# Editing a minibinder against a Brachybacterium cupin

The surface this binder covers is a patch of β-strands and bordering loops on a cupin from Brachybacterium, together with part of the cupin's C-terminal tail. Every structure and outcome here is a computed prediction, not a measurement.

Target sequence: MVALTNVITLAIDRAREAADGHYTRHLVRTGPLQQTVIALREGVRLAEHESEVPATIYILYGAIRVDSAEPFVLESGYLHEMPAQRRSVEAISDTVLLLTAVPGPDSVEGEDSVHVLPPL

Starting binder, a helical minibinder of 64 residues: MSLSELESRVNWFDVHEMAGIFADMRRAGGIEGLSDEQLDNLEWLSRRYPRLAREFMREYRRAA

Predicted starting complex, target first:
Amino acid sequence: MVALTNVITLAIDRAREAADGHYTRHLVRTGPLQQTVIALREGVRLAEHESEVPATIYILYGAIRVDSAEPFVLESGYLHEMPAQRRSVEAISDTVLLLTAVPGPDSVEGEDSVHVLPPL
Amino acid sequence: MSLSELESRVNWFDVHEMAGIFADMRRAGGIEGLSDEQLDNLEWLSRRYPRLAREFMREYRRAA
Repeated sequence: MVALTNVITLAIDRAREAADGHYTRHLVRTGPLQQTVIALREGVRLAEHESEVPATIYILYGAIRVDSAEPFVLESGYLHEMPAQRRSVEAISDTVLLLTAVPGPDSVEGEDSVHVLPPL
Repeated sequence: MSLSELESRVNWFDVHEMAGIFADMRRAGGIEGLSDEQLDNLEWLSRRYPRLAREFMREYRRAA
């Protein structure tokens, strides 16, 4: 059981401490459904990305601007589907959002799943 | 498969999370500079997206 109000406060503090202004906490990561809390310090911009993964974002605190052919702002309390087209995101204030995603089956079977952490 | 193709199979924020961890590792001079939470997240991401993680590791080692 996770209290999102407690996660919001911690996530913002962690994003403010991070060199890139970006903090991520995976809340649900078993099975096909993922739910992830993401915090971005004001002014942080996530570069354009294109993804076929079905996903939504819900703004828990603050606001982001989504750049596209028709740019728009998502504020606290708004939910938006992440389209496949290339988008970039900028935090126009300190922001916390909830990502819900359903990544497809991928490289699990038939792939060498060797532990890939770097050598020490 | 190209890095672009590998990235398209990963949700947008997982790609940026992995990239950020590798950037922190480079800035800190190695894996010892990562927090326990970052190490756990990197391990999970690497199990979930092993091909993508190998490409990030290859790039990290090449750029030293």

At the start, the binder's W12 and F13 rest on a largely hydrophobic patch that includes the target's L46, I57 and M82. Its third helix makes polar contacts, and its fourth lies against the tail. Each trial edits the reference, meaning the best design so far.

## Trial 1: E43N and W44R

E43N with W44R yields a binder predicted to grip the target less firmly than the reference. In helix 3, E43 only grazes the target's L117, while W44 lies against its H26 and R29 and hydrogen-bonds to the R29 backbone. The variant has no reliable placement, perhaps because arginine replaces an aromatic surface with positive charge beside the target's R29.

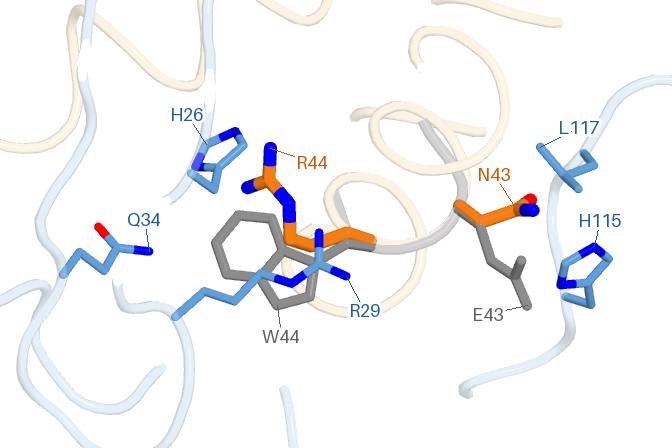
W44R and E43N overlaid on the reference pose near target H26, R29 and L117, with old side chains gray, new ones orange and target residues blue. Each close-up shows one of several predicted models, with close polar atoms joined by dashes; only those that persist from model to model count as bonds in the text.

## Trial 2: H16I and R48E

For H16I with R48E, the model expects binding to fall. H16, in helix 2, hydrogen-bonds to the backbone of the target's A47, and R48, in helix 3, forms a salt bridge with its D106. The new pose is uncertain, but isoleucine has no polar side chain and glutamate could repel D106.

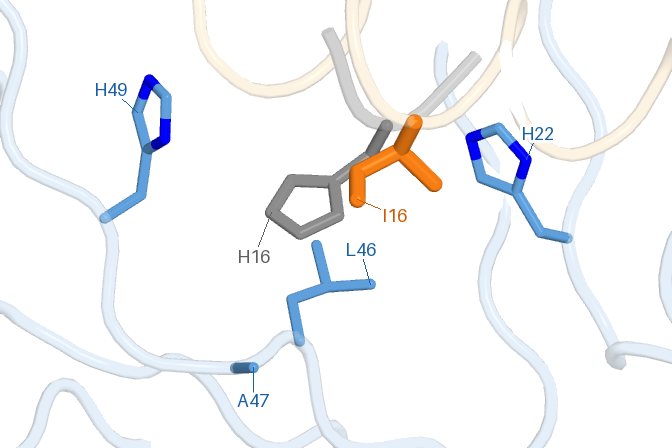
H16I near target L46, A47 and H49.

## Trial 3: E43S and Y49N

Against the reference, E43S with Y49N loses on predicted binding. The binder's loop residue Y49 hydrogen-bonds to the target's Q34, which asparagine may be too short to reach. Serine likewise shortens position 43. Without a dependable pose, neither explanation can be checked.

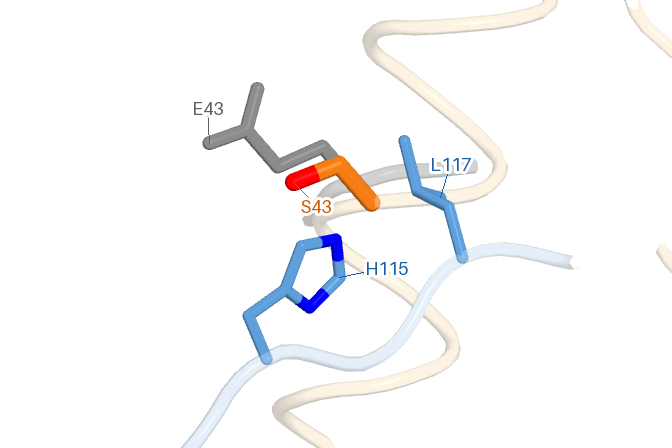
E43S near target H115 and L117.

## Trial 4: E32D and R47K

The E32D/R47K variant is expected to bind about as well as the reference, which stays. Both edits preserve charge at the fringe of the interface. Loop position 32 gives up a faint touch on the target's L120, while K47 in helix 3 begins to brush its S107 and V114.

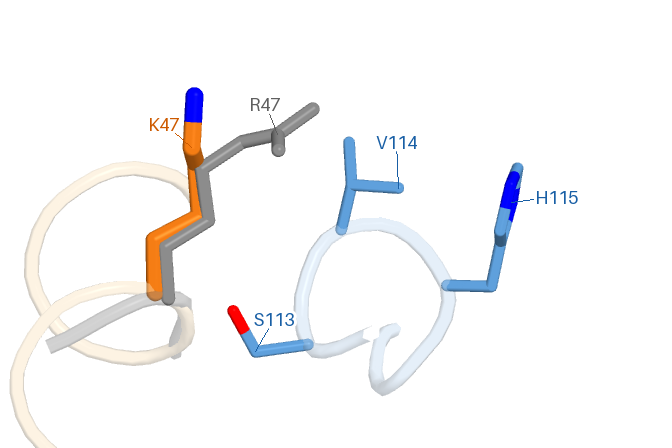
R47K near target S113, V114 and H115.

## Trial 5: R51W and A53E

R51W with A53E yields a binder predicted to grip about as firmly as the reference, which is kept. These helix 4 positions lose their contacts with the target's S107 and V116, respectively. Gains and losses elsewhere may balance out, and neither original contact appears essential.

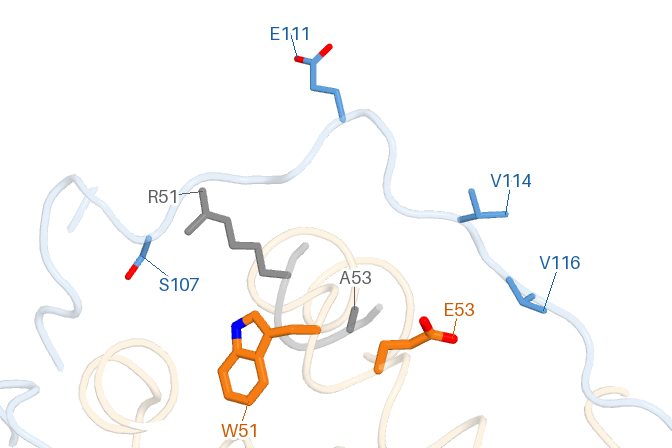
R51W and A53E near target S107, V114 and V116.

## Trial 6: P50N and R51T

For P50N with R51T, the model expects binding to fall sharply, and it finds no convincing pose. P50 has no stable target contact, and R51's contact with the target's S107 was dispensable in trial 5. Contacts therefore explain little, though proline may help shape the start of helix 4.

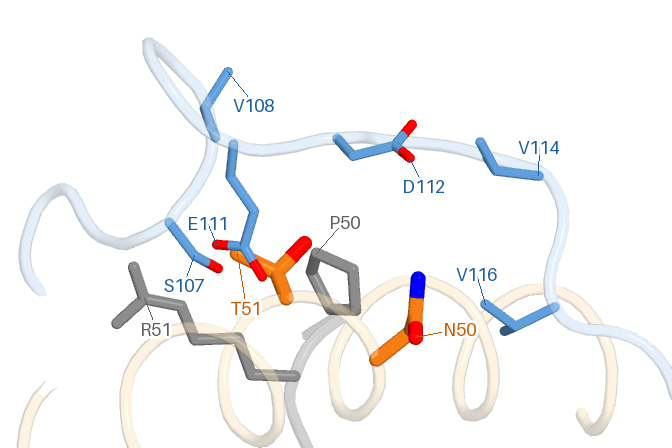
P50N and R51T overlaid on the reference pose near target S107, V108 and V114.

## Trial 7: E43D and R48Y

Against the reference, E43D with R48Y loses on computed binding. Aspartate shortens position 43, and tyrosine cannot reproduce R48's salt bridge to the target's D106. That bridge lapses harmlessly in trial 4, so R48's hydrogen bond to the target's G104 backbone may matter more. The variant's placement is unresolved.

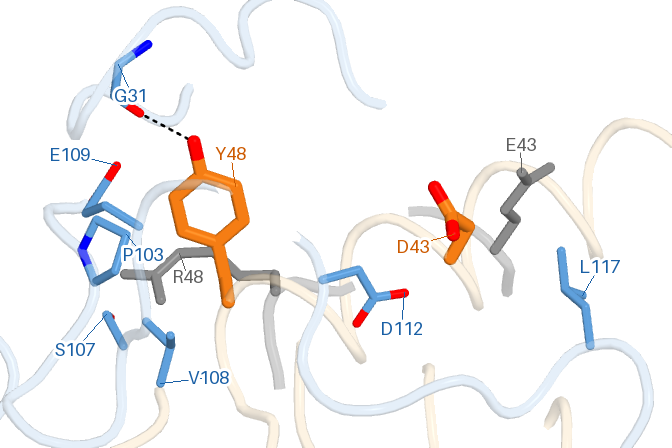
R48Y and E43D near target P103, S107 and L117.

## Trial 8: W12Y and H16N

The W12Y/H16N variant is predicted to bind more avidly than the reference, and replaces it. In helix 2, Y12 keeps tryptophan's packing against the target's L46, H49, M82, S88 and V89, and extends it to A47 and R87. It also adds hydrogen bonds to the backbone of L46, A47 and V89. N16 preserves histidine's bond to the A47 backbone.

Tyrosine plausibly suits this pocket because it pairs a ring for packing with a hydroxyl for backbone polar groups, though the edits are not tested separately. The gain comes even as the binder's R48 salt bridge lapses.

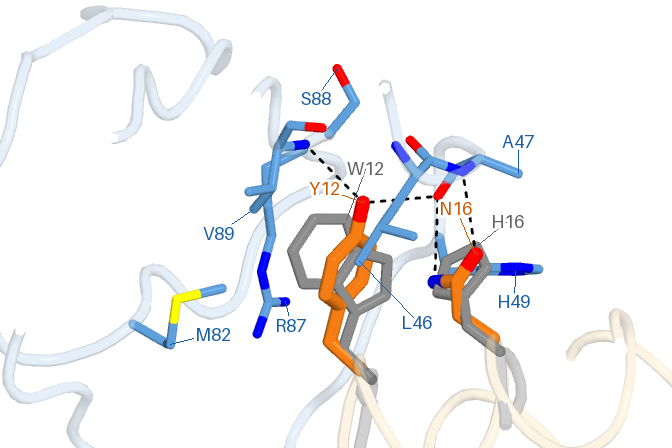
W12Y and H16N among target L46, A47, H49, M82 and V89.

## Trial 9: E7L and E43D

E7L with E43D yields a binder predicted to grip less firmly than the reference. In helix 1, L7 settles against the target's H49, which E7 only skims. However, D43 loses the contact E43 now makes with the target's L117, and the binder's Y49 no longer bonds to the target's Q34. These losses may outweigh the added packing.

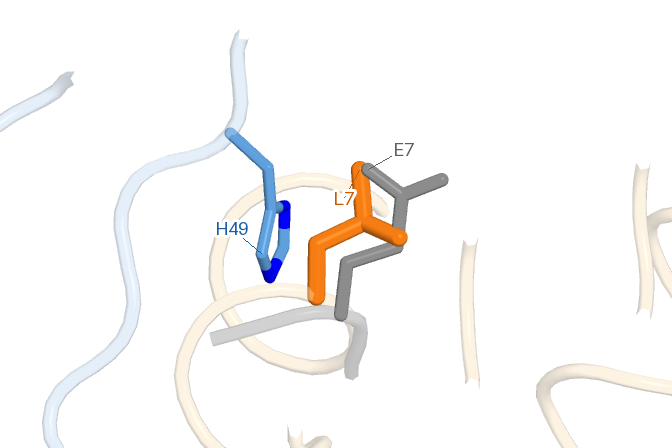
E7L beside target H49.

## Trial 10: R9L and Y12Q

For R9L with Y12Q, the model expects binding to fall steeply, with no trustworthy pose. R9, in helix 1, hardly meets the target's V53, whereas Y12 fills a pocket. Glutamine can hydrogen-bond but lacks the ring, making it the more obvious suspect.

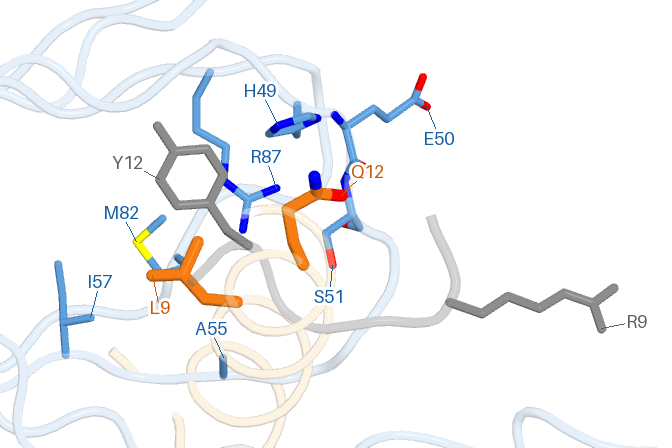
Y12Q and R9L overlaid on the reference pose near target H49, M82 and R87.

## Trial 11: Y12N and I31R

Against the reference, Y12N with I31R loses heavily on predicted binding. Asparagine also removes the ring at position 12, while arginine puts charge where the binder's loop residue I31 meets the target's nonpolar P118 and L120. Either could explain why no clear pose emerges.

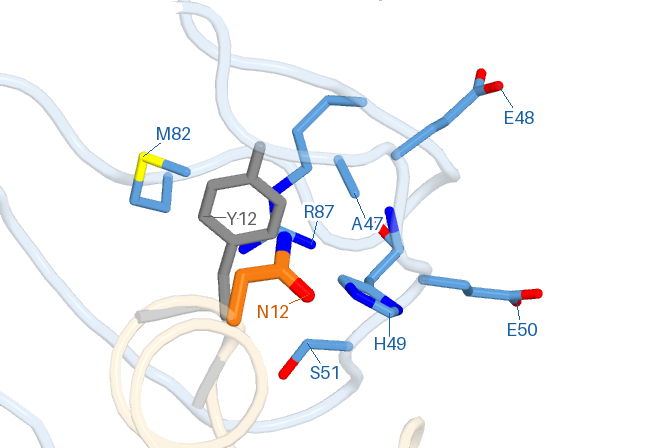
Y12N overlaid on the reference pose near target A47, H49 and M82.

## Trial 12: R9I and R47Y

The R9I/R47Y variant is expected to bind far less avidly than the reference, and its pose is doubtful. The arginines only brush the target's V53 and H115, respectively, so contacts do not explain the drop. Both trials that make position 9 hydrophobic fare badly, leaving R9L a suspect in trial 10 too.

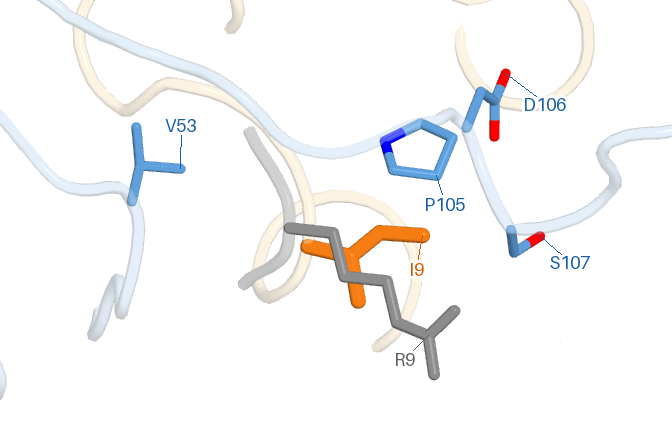
R9I near target V53, P105 and D106.

## Trial 13: S8K and E37L

S8K with E37L yields a binder predicted to grip far less firmly than the reference, with no settled pose. S8, in helix 1, bonds to the target's E52 through backbone atoms that lysine also has. E37, in helix 3, forms a salt bridge with the target's R14 and a hydrogen bond with its Y23. Leucine's side chain can do neither, which may explain the loss.

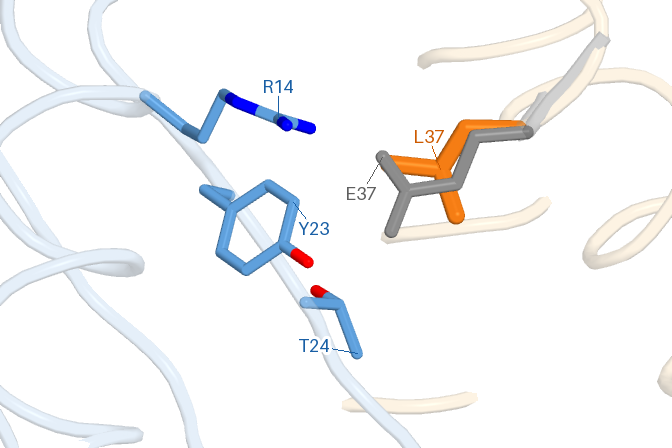
E37L overlaid on the reference pose near target R14 and Y23.

## Trial 14: F22I and S46T

For F22I with S46T, the model expects binding to rise, and both edits carry forward. In helix 3, serine scarcely reaches the target's V116, but T46 nestles against both V116 and L117. Its extra methyl group plausibly suits these nonpolar neighbors. Position 22, in helix 2, has no lasting target contact either way.

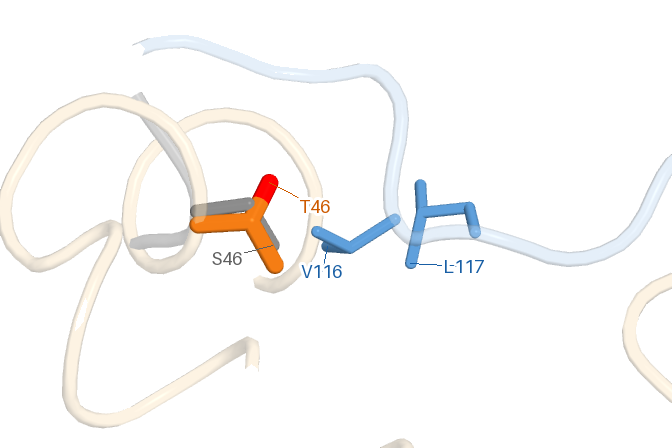
S46T beside target V116 and L117.

## Trial 15: E43H and F56Y

Against the reference, E43H with F56Y wins on predicted binding, and the variant becomes the reference. Like glutamate, H43 rests on the target's L117, while position 56 in helix 4 makes no steady target contact before or after. A mostly neutral ring may suit leucine better than a carboxylate does, but the unchanged contacts leave the gain unexplained.

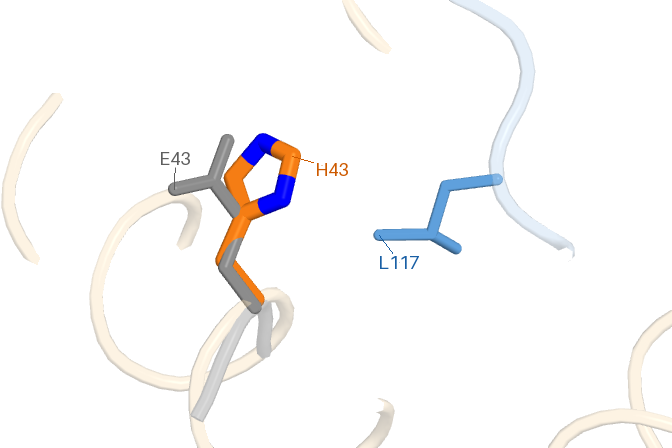
E43H beside target L117.

## Trial 16: V10K and V15Q

The V10K/V15Q variant is predicted to bind much less avidly than the reference, and cannot be placed with confidence. The binder's loop residue V10 hydrogen-bonds through its backbone to the target's S51, and V15 in helix 2 leans on the target's H49. Longer, polar side chains may unsettle this segment around Y12.

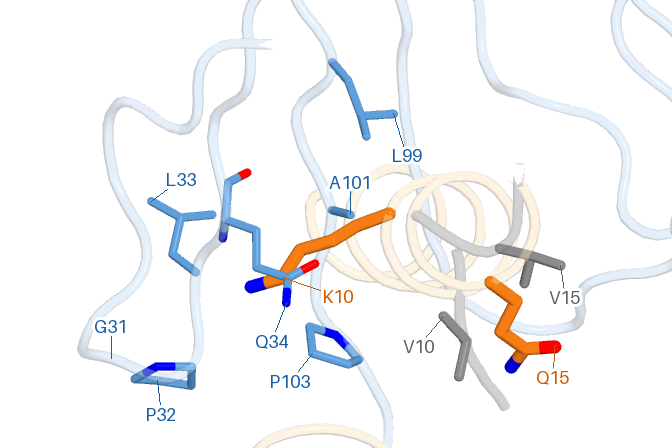
V10K and V15Q overlaid on the reference pose near target Q34, L99 and A101.

## Trial 17: I22F and L45F

I22F with L45F yields a binder predicted to grip more firmly than the reference, and both edits are kept. Neither position holds a steady target contact before or after, so the effect may come through the binder's own packing. Near F45 in helix 3, N41 trades a hydrogen bond to the target's T24 backbone for one to its R29, while W44 leaves the target's H26 and T46 leaves its L117.

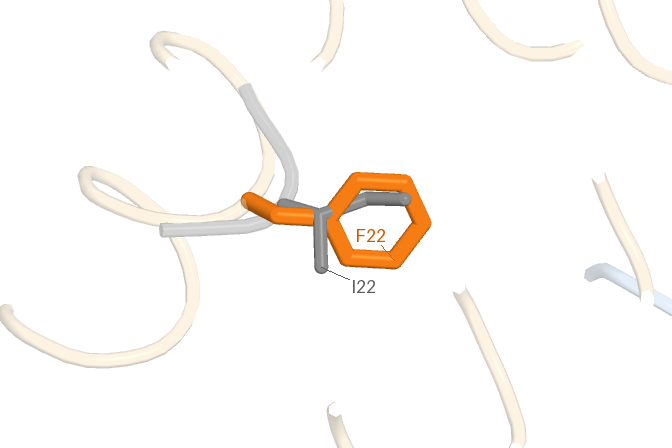
I22F, with no target residue close enough to be drawn.

## The resulting design

The best design comes from trial 17. It carries W12Y, H16N, E43H, L45F, S46T and F56Y, with F22 restored. It is predicted to bind far better than the start, with a confidently modeled interface.

Final sequence: MSLSELESRVNYFDVNEMAGIFADMRRAGGIEGLSDEQLDNLHWFTRRYPRLAREYMREYRRAA

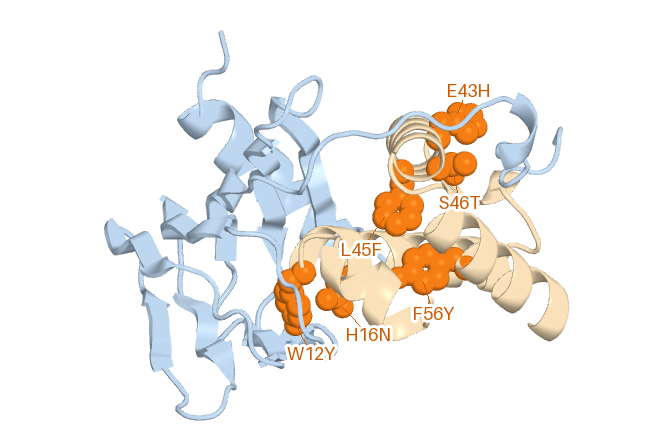
The whole final complex, with the target pale blue, the binder pale orange and side chains that differ from the start as orange spheres.

## What this target wants

The predictions favor an aromatic center: tyrosine at binder position 12 to pack and bond to the target's backbone, and the untested F13 against the target's I38, L46, I57, M82, L97 and L99. Around it, the best design keeps valines at 10 and 15, and hydrogen bonds from N11, N16 and E17 to the target's Q34, A47 and H26, respectively.

Along helix 3, the favored designs have acidic E37 facing the target's R14, aromatic W44 against its R29, and basic R48 by its G104 and D106. The binder's L42, T46 and M57 offer nonpolar surface to the target's V116 and L117.

The predictions argue against ringless polar residues at binder position 12, hydrophobic ones at 9 or 37, shorter side chains at 43, and replacing W44, R48 or P50. Because all edits come in pairs, these warnings apply most securely to the combinations tried.